Tuning a minibinder against a Rhizobium thermonuclease family protein

A protein surface rich in arginine, glutamate and glutamine poses an awkward chemical problem. Its side chains are flexible and comfortable in water, and opposite charges lie side by side, so a binder has to pair with them while covering the few nonpolar patches in between. The largely helical site studied here, on a thermonuclease family protein from Rhizobium, is such a surface.

Target sequence: MRPLRRQAQRPHDLRLFTAIASLSPSAIGFLASVASAQLSSSASEAFSVCGSGQRITCVVDGDTFWFRGEKIRIADIDTPELSPPRCQRERERGLAAKQRLLEILNSGPISLKTTARNEDRFGRKPRIVYRDRRSVGDILVAEGLARKWEGSRRSWCE

Starting binder, 63 residues: MRSRDEIYRAFRAFASADSRRLIDERERNASPRGVFYLAWAYLTSRNPDDEEEYDRILAEFAR

A model of the two together, with the target as the first chain:
């Protein structure tokens, strides 16, 4: 059922559309400005595992990395903690997630999208991270290396 | 010492359906790539003398 074509073909059916200057699309123009919120940092950089020195571009664990001197937290996921892990299973799963994130970040350019918060209470910058047009967080969840954040942290030691 | 073939076979056997039991039940449908990374982490933890060969296997898989 395709009624849209009939609506567009009858200007008299849309007299309100043509007659009212107060309905001019000046208010609609503000919707276009929202598209500029997407950040792009598409330049490829070599990530390392973070050491004890100054952290510029390096991976901390499966959901946290430094990029150009800023500490980035991948939004809406949780990965096992490595500093310190609470059990052997958490350590192993956390190492897997860290190694996979390192590989993803080194496979090509990334882009970062600001979330509702620019910075969390721990000084990290929460971001949606993209590789190509896929969320890195979604990749890690699909691979069983991360969990979607559901309001509370679940144990990795069960 | 274990041969490279023995280490490779152990890795592949563990990275099959058996390594999925290391994942939470909520993650049992995880994609094969994630399972390989979990197998790598598990095996290197338990067999540190073989770590270099496990790293080689993971690098070949990641290509």
């Amino acid at each position: 059922m395709r009624p849209l074509r009939r609506q567009a073909q009858r200007p008299h059916d849309l007299r309100l559309f043509t007659a009212i200057a107060s309905l001019s699309p000046s208010a609609i123009g503000f919707l276009a400005s929202v598209a500029s919120a997407q950040l792009s940092s598409s330049a490829s950089e070599a990530f390392s595992v973070c050491g004890s020195g100054q952290r510029i571009t390096c991976v901390v664990d499966g959901d946290t990395f430094w990029f150009r001197g800023e500490k980035i937290r991948i939004a809406d996921i949780d990965t096992p903690e490595l500093s310190p892990p609470r059990c052997q299973r958490e350590r192993e799963r956390g190492l897997a997630a860290k190694q996979r994130l390192l590989e993803i970040l080194n496979s090509g350019p990334i882009s970062l999208k600001t979330t509702a918060r620019n910075e969390d209470r721990f000084g990290r910058k929460p971001r949606i991270v993209y590789r190509d047009r896929r969320s890195v967080g979604d990749i890690l969840v699909a691979e069983g290396l991360a969990r979607k954040w559901e309001g509370s942290r679940r144990s990795w030691c069960e | 010492m274990r041969s490279r073939d023995e280490i490779y076979r152990a890795f592949r056997a563990f990275a099959s359906a058996d390594s999925r039991r290391l994942i939470d039940e909520r993650e049992r449908n995880a994609s094969p790539r994630g399972v390989f990374y979990l197998a790598w982490a598990y095996l290197t933890s338990r067999n540190p003398d073989d770590e270099e060969e496990y790293d080689r296997i993971l690098a070949e898989f990641a290509r």

Every structure here is computed, and every binding outcome is inferred from those structures without measurement.

The starting binder lays its third helix across target Glu92, Leu95, Ala96, Gln99 and Arg100, while its second helix and the following loop reach toward target Arg93, Glu143 and Arg147. Each trial mutates the incumbent, the best design so far, and is compared with it.

Trial 1 changes binder glutamate 27 to histidine and alanine 41 to arginine. Glu27, in the loop, forms salt bridges with target Arg93 and Arg147 and rests on Gly144, while Ala41, in helix 3, lies against target Glu92 and Ala96. Binding drops sharply, per the model. No reliable complex emerges. Losing the carboxylate and crowding a snug spot are both plausible causes, and the trial cannot separate them.

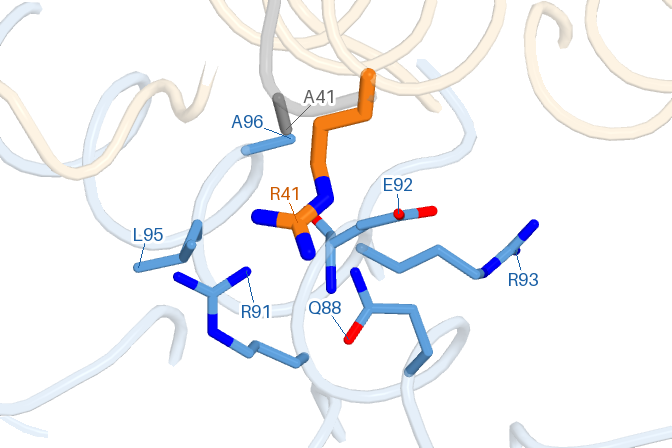
Alanine 41 to arginine, overlaid on the earlier pose near target Glu92 and Ala96, with the old side chain gray, the new one orange and target residues blue. In every panel, a dashed line is a polar contact in that particular model; the text counts only contacts that most of the models share.

Trial 2 changes binder serine 45 to glutamate. This helix 3 serine hydrogen bonds to target Arg91 and touches Glu92. In terms of predicted binding, this is a long step backward from the incumbent. The model cannot place the variant with confidence. A carboxylate could pair with Arg91 but could also be repelled by Glu92, so the balance may depend on exactly how the helix sits.

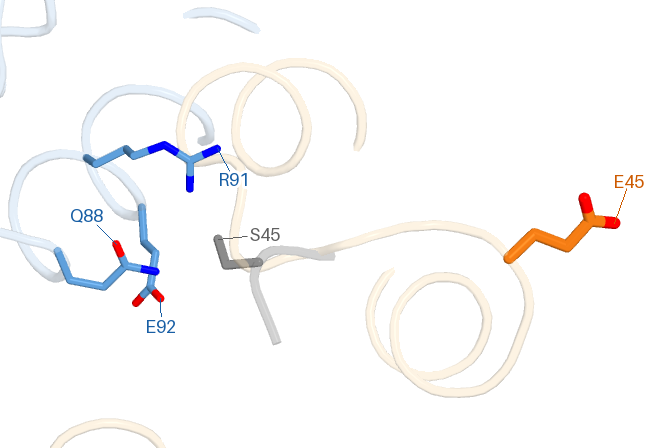
Serine 45 to glutamate, overlaid on the earlier pose beside target Gln88, Arg91 and Glu92.

Trial 3 changes binder phenylalanine 61 to leucine, at a helix 4 position with no consistent target contact. Computed binding strength seems far lower than for the incumbent. The docking becomes uncertain, which the contacts do not explain. The ring may help hold the binder's own helices together.

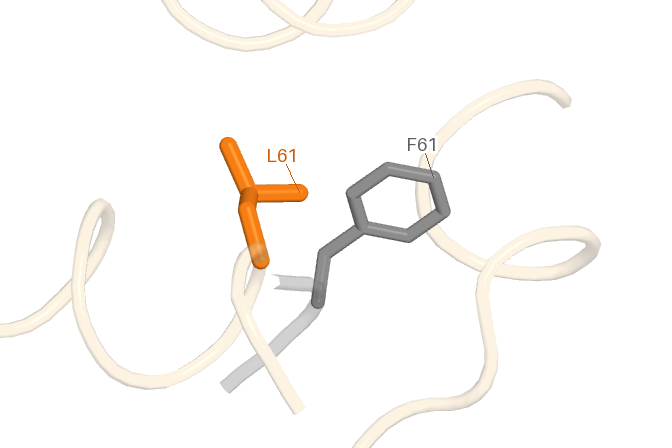
Phenylalanine 61 to leucine, overlaid on the earlier pose, with no target residue close enough to draw.

Trial 4 changes binder arginine 26 to glycine, glutamate 27 to threonine, serine 45 to alanine and tyrosine 54 to alanine. Arg26 sits near the like charges of target Arg147 and Arg154, Glu27 pairs with Arg93 and Arg147, Ser45 bonds to Arg91, and Tyr54 stays off the target. Here is what the set does to this binder: it greatly lowers predicted affinity. No convincing pose remains. Any relief from repulsion may be outweighed by the lost polar bonds, though no single mutation can be blamed.

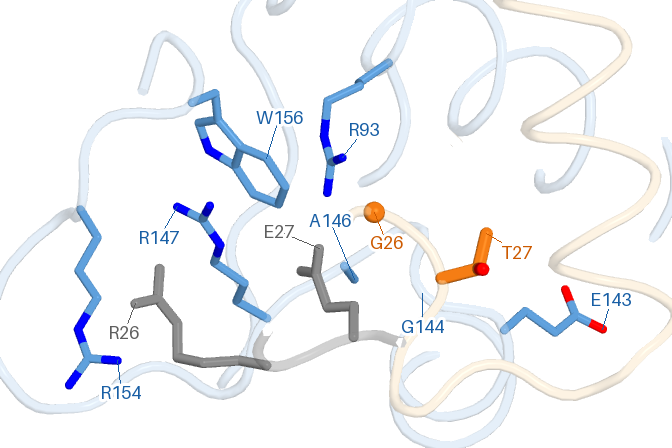
Arginine 26 to glycine and glutamate 27 to threonine, overlaid on the earlier pose near target Arg93, Arg147 and Arg154.

Trial 5 tries binder alanine 41 to isoleucine, replacing the methyl group that meets target Glu92 and Ala96. Binding falls steeply, per the model. The variant finds no dependable placement. The two helices probably approach too closely here to admit a branched side chain.

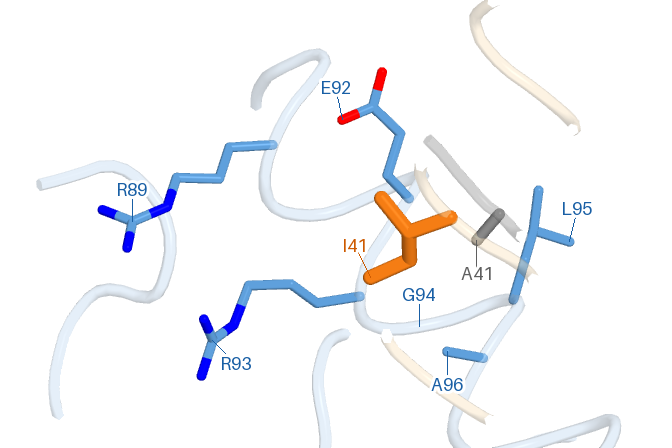
Alanine 41 to isoleucine, overlaid on the earlier pose among target Glu92, Leu95 and Ala96.

Trial 6 changes binder tyrosine 37 to arginine. The tyrosine ring, on helix 3, lies across target Gln99 and Arg100. For predicted binding, the mutation is a major setback. The complex is no longer well defined. A flat ring suits the long side chains beneath it, and arginine likely gives up that fit while bringing positive charge next to Arg100.

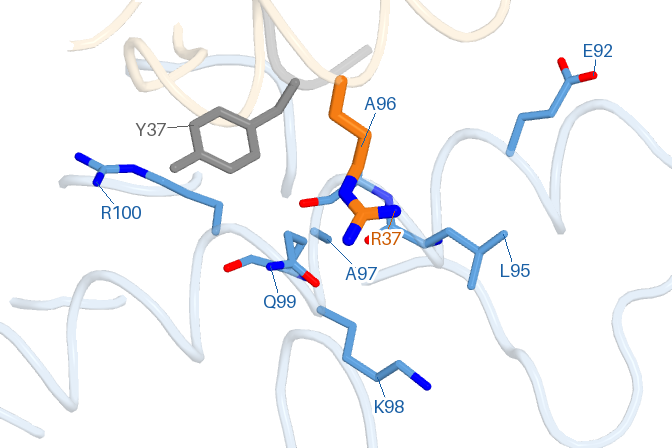
Tyrosine 37 to arginine, overlaid on the earlier pose near target Ala96, Gln99 and Arg100.

Trial 7 changes binder alanine 41 to phenylalanine and arginine 46 to proline. Ala41 sits against target Glu92 and Ala96, and Arg46 forms a salt bridge with Glu92. Modelled binding appears much weaker than the incumbent's. No trustworthy pose results. The ring may overfill position 41, while proline removes the charge pair and tends to disrupt a helix. Either could suffice.

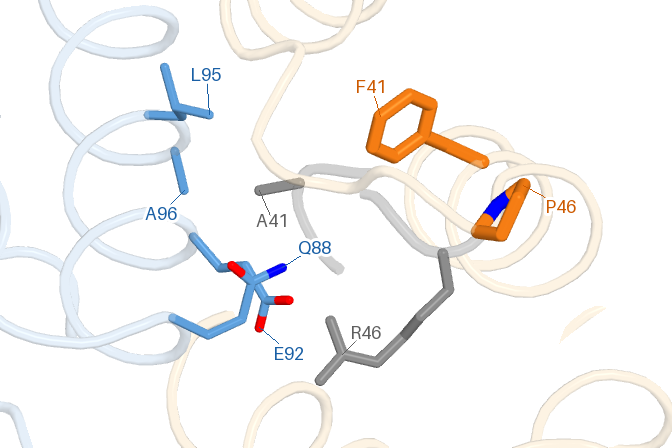
Alanine 41 to phenylalanine and arginine 46 to proline, overlaid on the earlier pose near target Glu92, Leu95 and Ala96.

Trial 8 changes binder arginine 33 to tyrosine. Early in helix 3, Arg33 leans on target Glu143 and on Arg100, despite sharing the latter's charge. The effect on this binder is a large loss of predicted affinity. The model settles on no clear arrangement. Attraction to Glu143 may matter more than repulsion from Arg100, or a rigid ring may fit poorly between them.

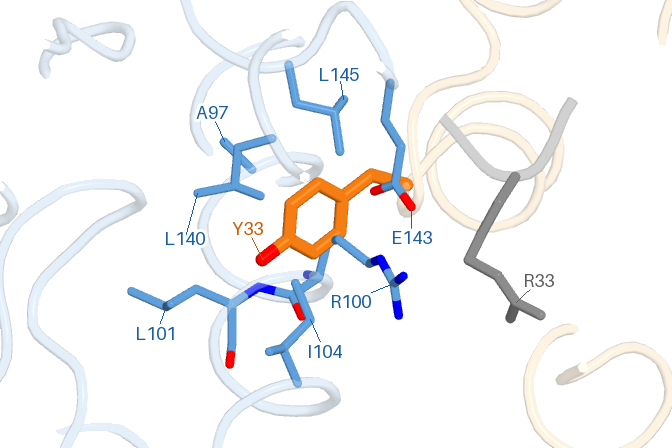
Arginine 33 to tyrosine, overlaid on the earlier pose near target Arg100, Glu143 and Leu145.

Trial 9 tries binder glycine 34 to tyrosine with serine 45 to tyrosine. Gly34, in helix 3, grazes target Glu143 and Leu145, and Ser45 contacts Arg91 and Glu92. Binding drops heavily, per the model. The binder's position becomes uncertain. A ring in place of glycine could wedge the surfaces apart, but the effect of Tyr45 cannot be disentangled.

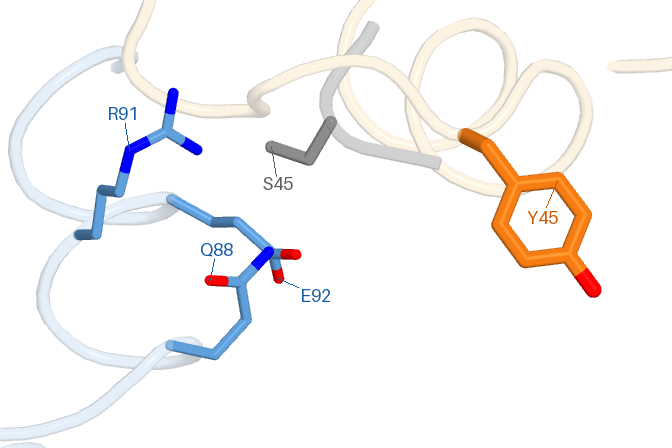
Serine 45 to tyrosine, overlaid on the earlier pose beside target Gln88, Arg91 and Glu92.

Trial 10 changes binder leucine 38 to alanine. From helix 3, Leu38 nestles against target Arg93, Ala96 and Leu145. In terms of computed binding, this falls far behind the incumbent. No credible complex is found. Alanine is probably too short to cover this scarce nonpolar patch.

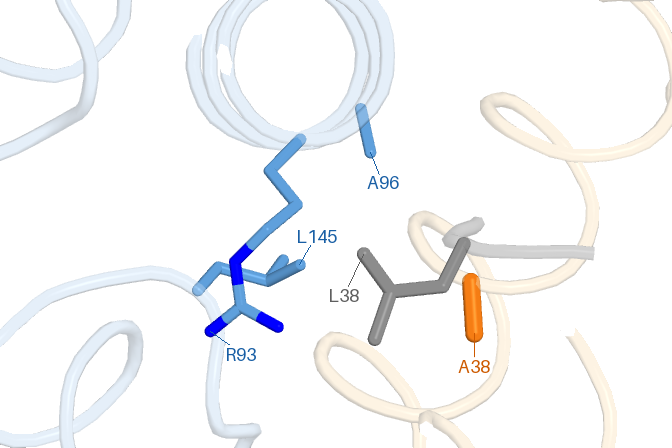
Leucine 38 to alanine, overlaid on the earlier pose facing target Arg93, Ala96 and Leu145.

Trial 11 changes binder tyrosine 42 to lysine. This helix 3 tyrosine only brushes target Glu92. Predicted binding strength looks far below the incumbent's. The pose is unresolved, and so light a contact does not account for that. Lysine could pair with Glu92, but target Arg89 and Arg93 are also close, and the ring may support the binder's fold.

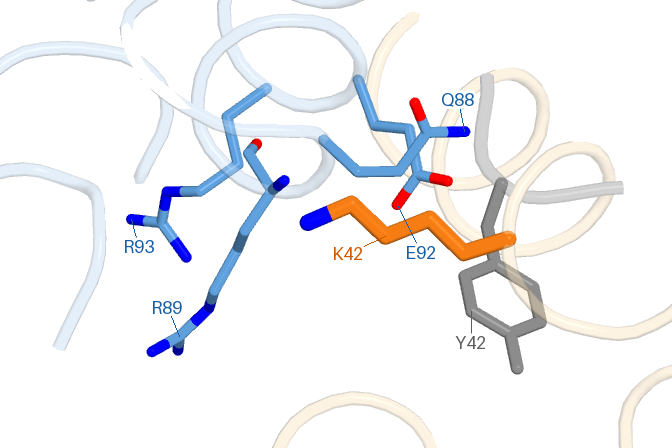
Tyrosine 42 to lysine, overlaid on the earlier pose near target Arg89, Glu92 and Arg93.

Trial 12 changes binder threonine 44 to valine and alanine 62 to asparagine. Thr44, in helix 3, has no regular target contact, and Ala62, in helix 4, touches target Glu103. Here is what the pair does: it raises predicted affinity. Val44 stays off the target and Asn62 still meets Glu103. Binder Ala41 gains contact with target Leu95, while binder Ala30 leaves Glu143. Helix 3 may seat a little differently, and a polar amide may suit Glu103, but neither mutation is isolated. Both are carried forward in the new incumbent.

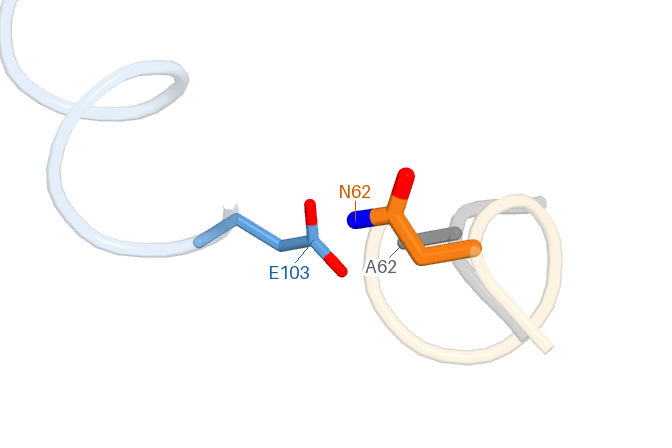
Alanine 62 to asparagine beside target Glu103.

Trial 13 tries binder aspartate 24 to glycine with glycine 34 to glutamate. In the incumbent, Asp24 on helix 2 forms salt bridges with target Arg89 and Arg147, and Gly34 skims Glu143 and Leu145. Binding declines steeply, per the model. No secure docking is obtained. Glycine may loosen helix 2 as well as removing a charge, and Glu34 would add bulk and negative charge near Glu143.

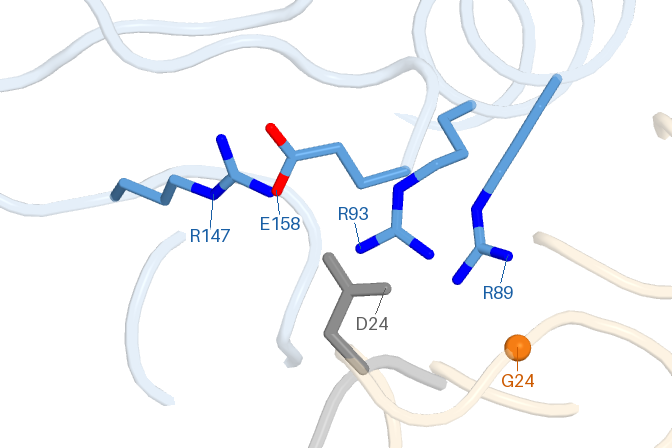
Aspartate 24 to glycine, overlaid on the earlier pose near target Arg89, Arg93 and Arg147.

Trial 14 changes binder alanine 30 to isoleucine and tyrosine 42 to lysine. Ala30, in the loop, lightly touches target Ala142, Glu143 and Gly144, and Tyr42 brushes Glu92. For predicted binding, this is a step backward. Ile30 rests on Gly144 and Lys42 on Glu92, without a salt bridge. Binder Leu22 loses its backbone hydrogen bond to target Arg93, and Asp24 its pairing with Arg147. The new packing apparently fails to compensate, and Lys42 is suspect given trial 11.

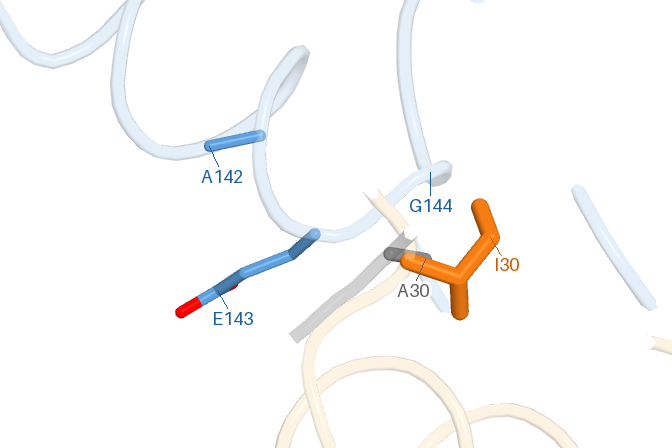
Alanine 30 to isoleucine beside target Ala142, Glu143 and Gly144.

Trial 15 changes binder aspartate 24 to glutamate, lengthening the side chain that pairs with target Arg89 and Arg147. Computed binding strength seems higher than for the incumbent. Glu24 itself keeps no lasting target contact. Binder Arg26 moves away from target Arg154 and forms a salt bridge with Glu92, although it now lies against the like-charged Arg89. Binder Glu27 lets go of Arg147, and Leu22 loses its bond to Arg93. The gain probably comes from this repositioning, perhaps helped by glutamate's greater preference for helices. Glu24 joins the incumbent.

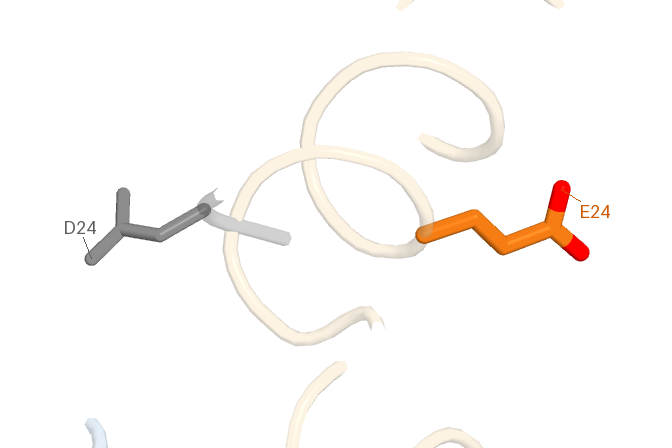
Aspartate 24 to glutamate, with the old binder overlaid on the new pose and no target residue close enough to draw.

Trial 16 changes binder arginine 26 to valine, glutamate 27 to arginine, serine 45 to proline and asparagine 62 to glycine. Arg26 pairs with target Glu92 and lies on Arg89, Glu27 pairs with Arg93, Ser45 now only grazes Gln88, Arg91, Glu92 and Leu95, and Asn62 touches Glu103. Together the mutations lower predicted affinity drastically. The model offers no firm pose. Likely causes include the lost charge pairs, an arginine facing Arg93 and a proline in helix 3.

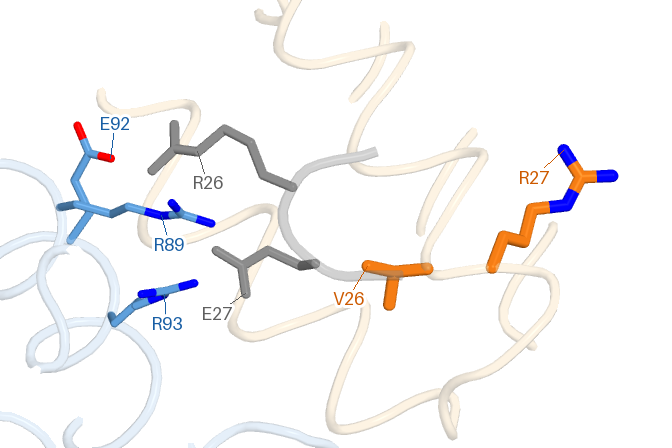
Arginine 26 to valine and glutamate 27 to arginine, overlaid on the earlier pose near target Arg89, Glu92 and Arg93.

Trial 17 tries binder serine 3 to threonine, serine 19 to threonine, serine 45 to glutamate and aspartate 55 to threonine. Of the old residues, only Ser45 reaches the target, lightly, around Gln88, Arg91, Glu92 and Leu95. Binding rises, per the model. Glu45 forms a salt bridge with Arg91, hydrogen bonds to Gln88 and lies along Arg91 and Leu95. Thr55 just reaches target Gln99, while Thr3 and Thr19 stay clear. Binder Glu27 settles against Arg93, and Ala41 loses Leu95.

Glu45 is an appealing explanation, yet the same mutation alone is heavily disfavored in trial 2. The intervening changes may have positioned it better, or the threonines may contribute. All four mutations are kept.

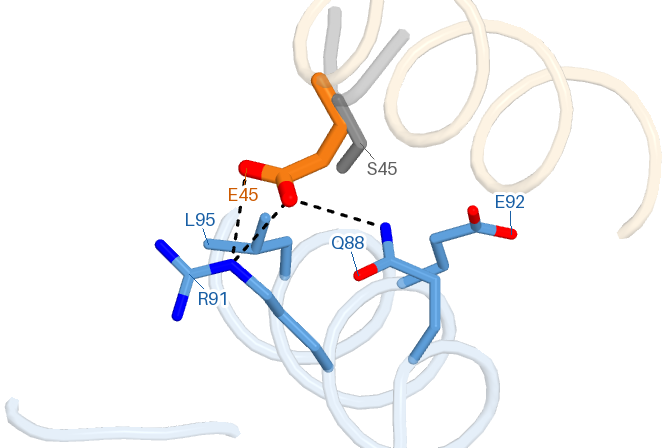
Serine 45 to glutamate among target Gln88, Arg91, Glu92 and Leu95.

Trial 18 changes binder asparagine 29 to glutamine and leucine 38 to isoleucine. Asn29, in the loop, grazes target Gly144, and Leu38 covers Arg93, Ala96 and Leu145. In terms of predicted binding, this is a large step backward. Gln29 grazes Ala142 instead, and Ile38 keeps Arg93 and Leu145 but loses Ala96. Binder Arg26 also loses its salt bridge with Glu92. New contacts from binder Tyr37 to Glu103, Ala41 to Leu95 and Tyr42 to Glu92 evidently do not make up the difference. Leucine's shape may matter, as trial 10 suggests, although Gln29 could share the blame.

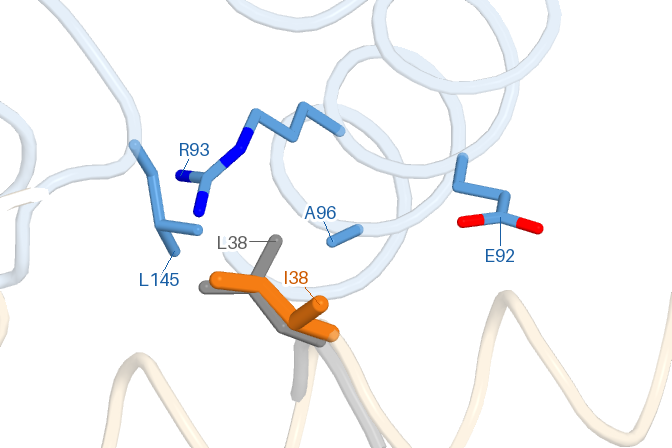
Leucine 38 to isoleucine facing target Arg93, Ala96 and Leu145.

Trial 19 changes binder isoleucine 23 to methionine, at a helix 2 position without sustained target contact. Modelled binding strength seems far lower than for the incumbent. Met23 also stays off the target, and binder Leu58 loses its contact with target Gln99. That hardly explains so large a drop, which may reflect altered packing within the binder.

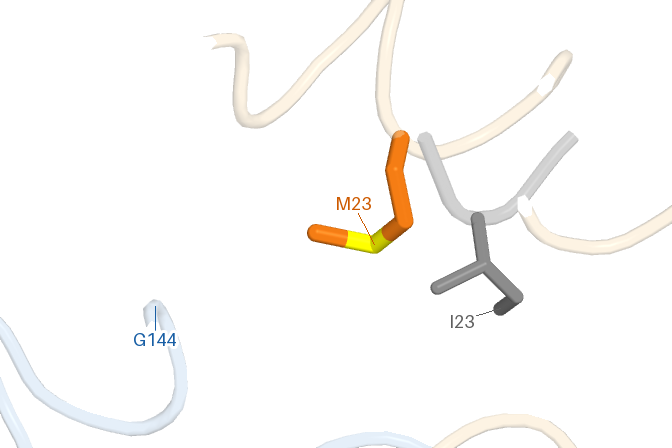
Isoleucine 23 to methionine near target Gly144, with the old binder overlaid on the new pose.

The best design overall is that of trial 17, carrying Thr3, Thr19, Glu24, Val44, Glu45, Thr55 and Asn62. Its interface is modelled with confidence, and its predicted binding is far better than the starting binder's.

Final sequence: MRTRDEIYRAFRAFASADTRRLIEERERNASPRGVFYLAWAYLVERNPDDEEEYTRILAEFNR

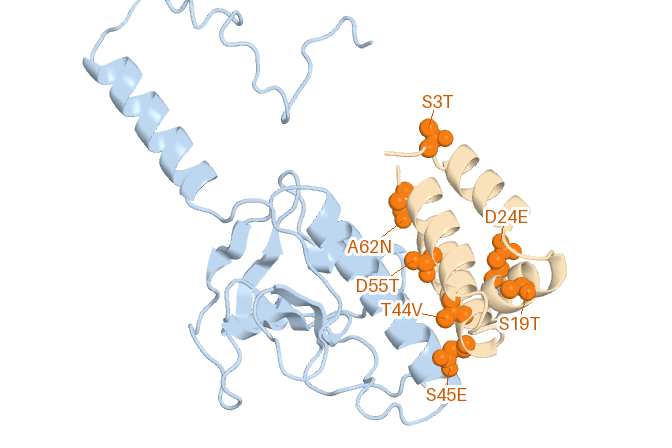
The final complex, with the target pale blue, the binder pale orange and side chains that differ from the start as orange spheres.

For this target, the predictions favor a closely fitted helix surrounded by matched charges. At the center, they favor binder tyrosine 37 over target Ala96, Gln99 and Arg100, leucine 38 against Arg93, Ala96 and Leu145, and a small alanine 41 facing Glu92 and Ala96. Binder Trp40 covers target Leu95 and Gln99, and Leu58 and Asn62 extend the interface to Gln99 and Glu103, though their individual importance is untested.

At the rim, the favored design pairs binder Arg26 and Arg46 with target Glu92, Glu27 with Arg93, and Arg33 with Glu143, which binder Ser31 also holds through a backbone hydrogen bond. Binder Glu45 suits target Arg91 and Gln88, but only in the later background, and glutamate is preferred to aspartate at binder position 24 despite making no steady contact.

The predictions argue against bulk at binder position 41, a smaller residue at 38, arginine at 37, tyrosine at 33 and lysine at 42. On the weaker evidence of combined mutations, they also discourage filling Gly34, removing the charge at 27 and putting proline in helix 3. They favor keeping binder Ile23 and Phe61 as well, since even conservative replacements at these positions away from the interface sharply reduce predicted binding.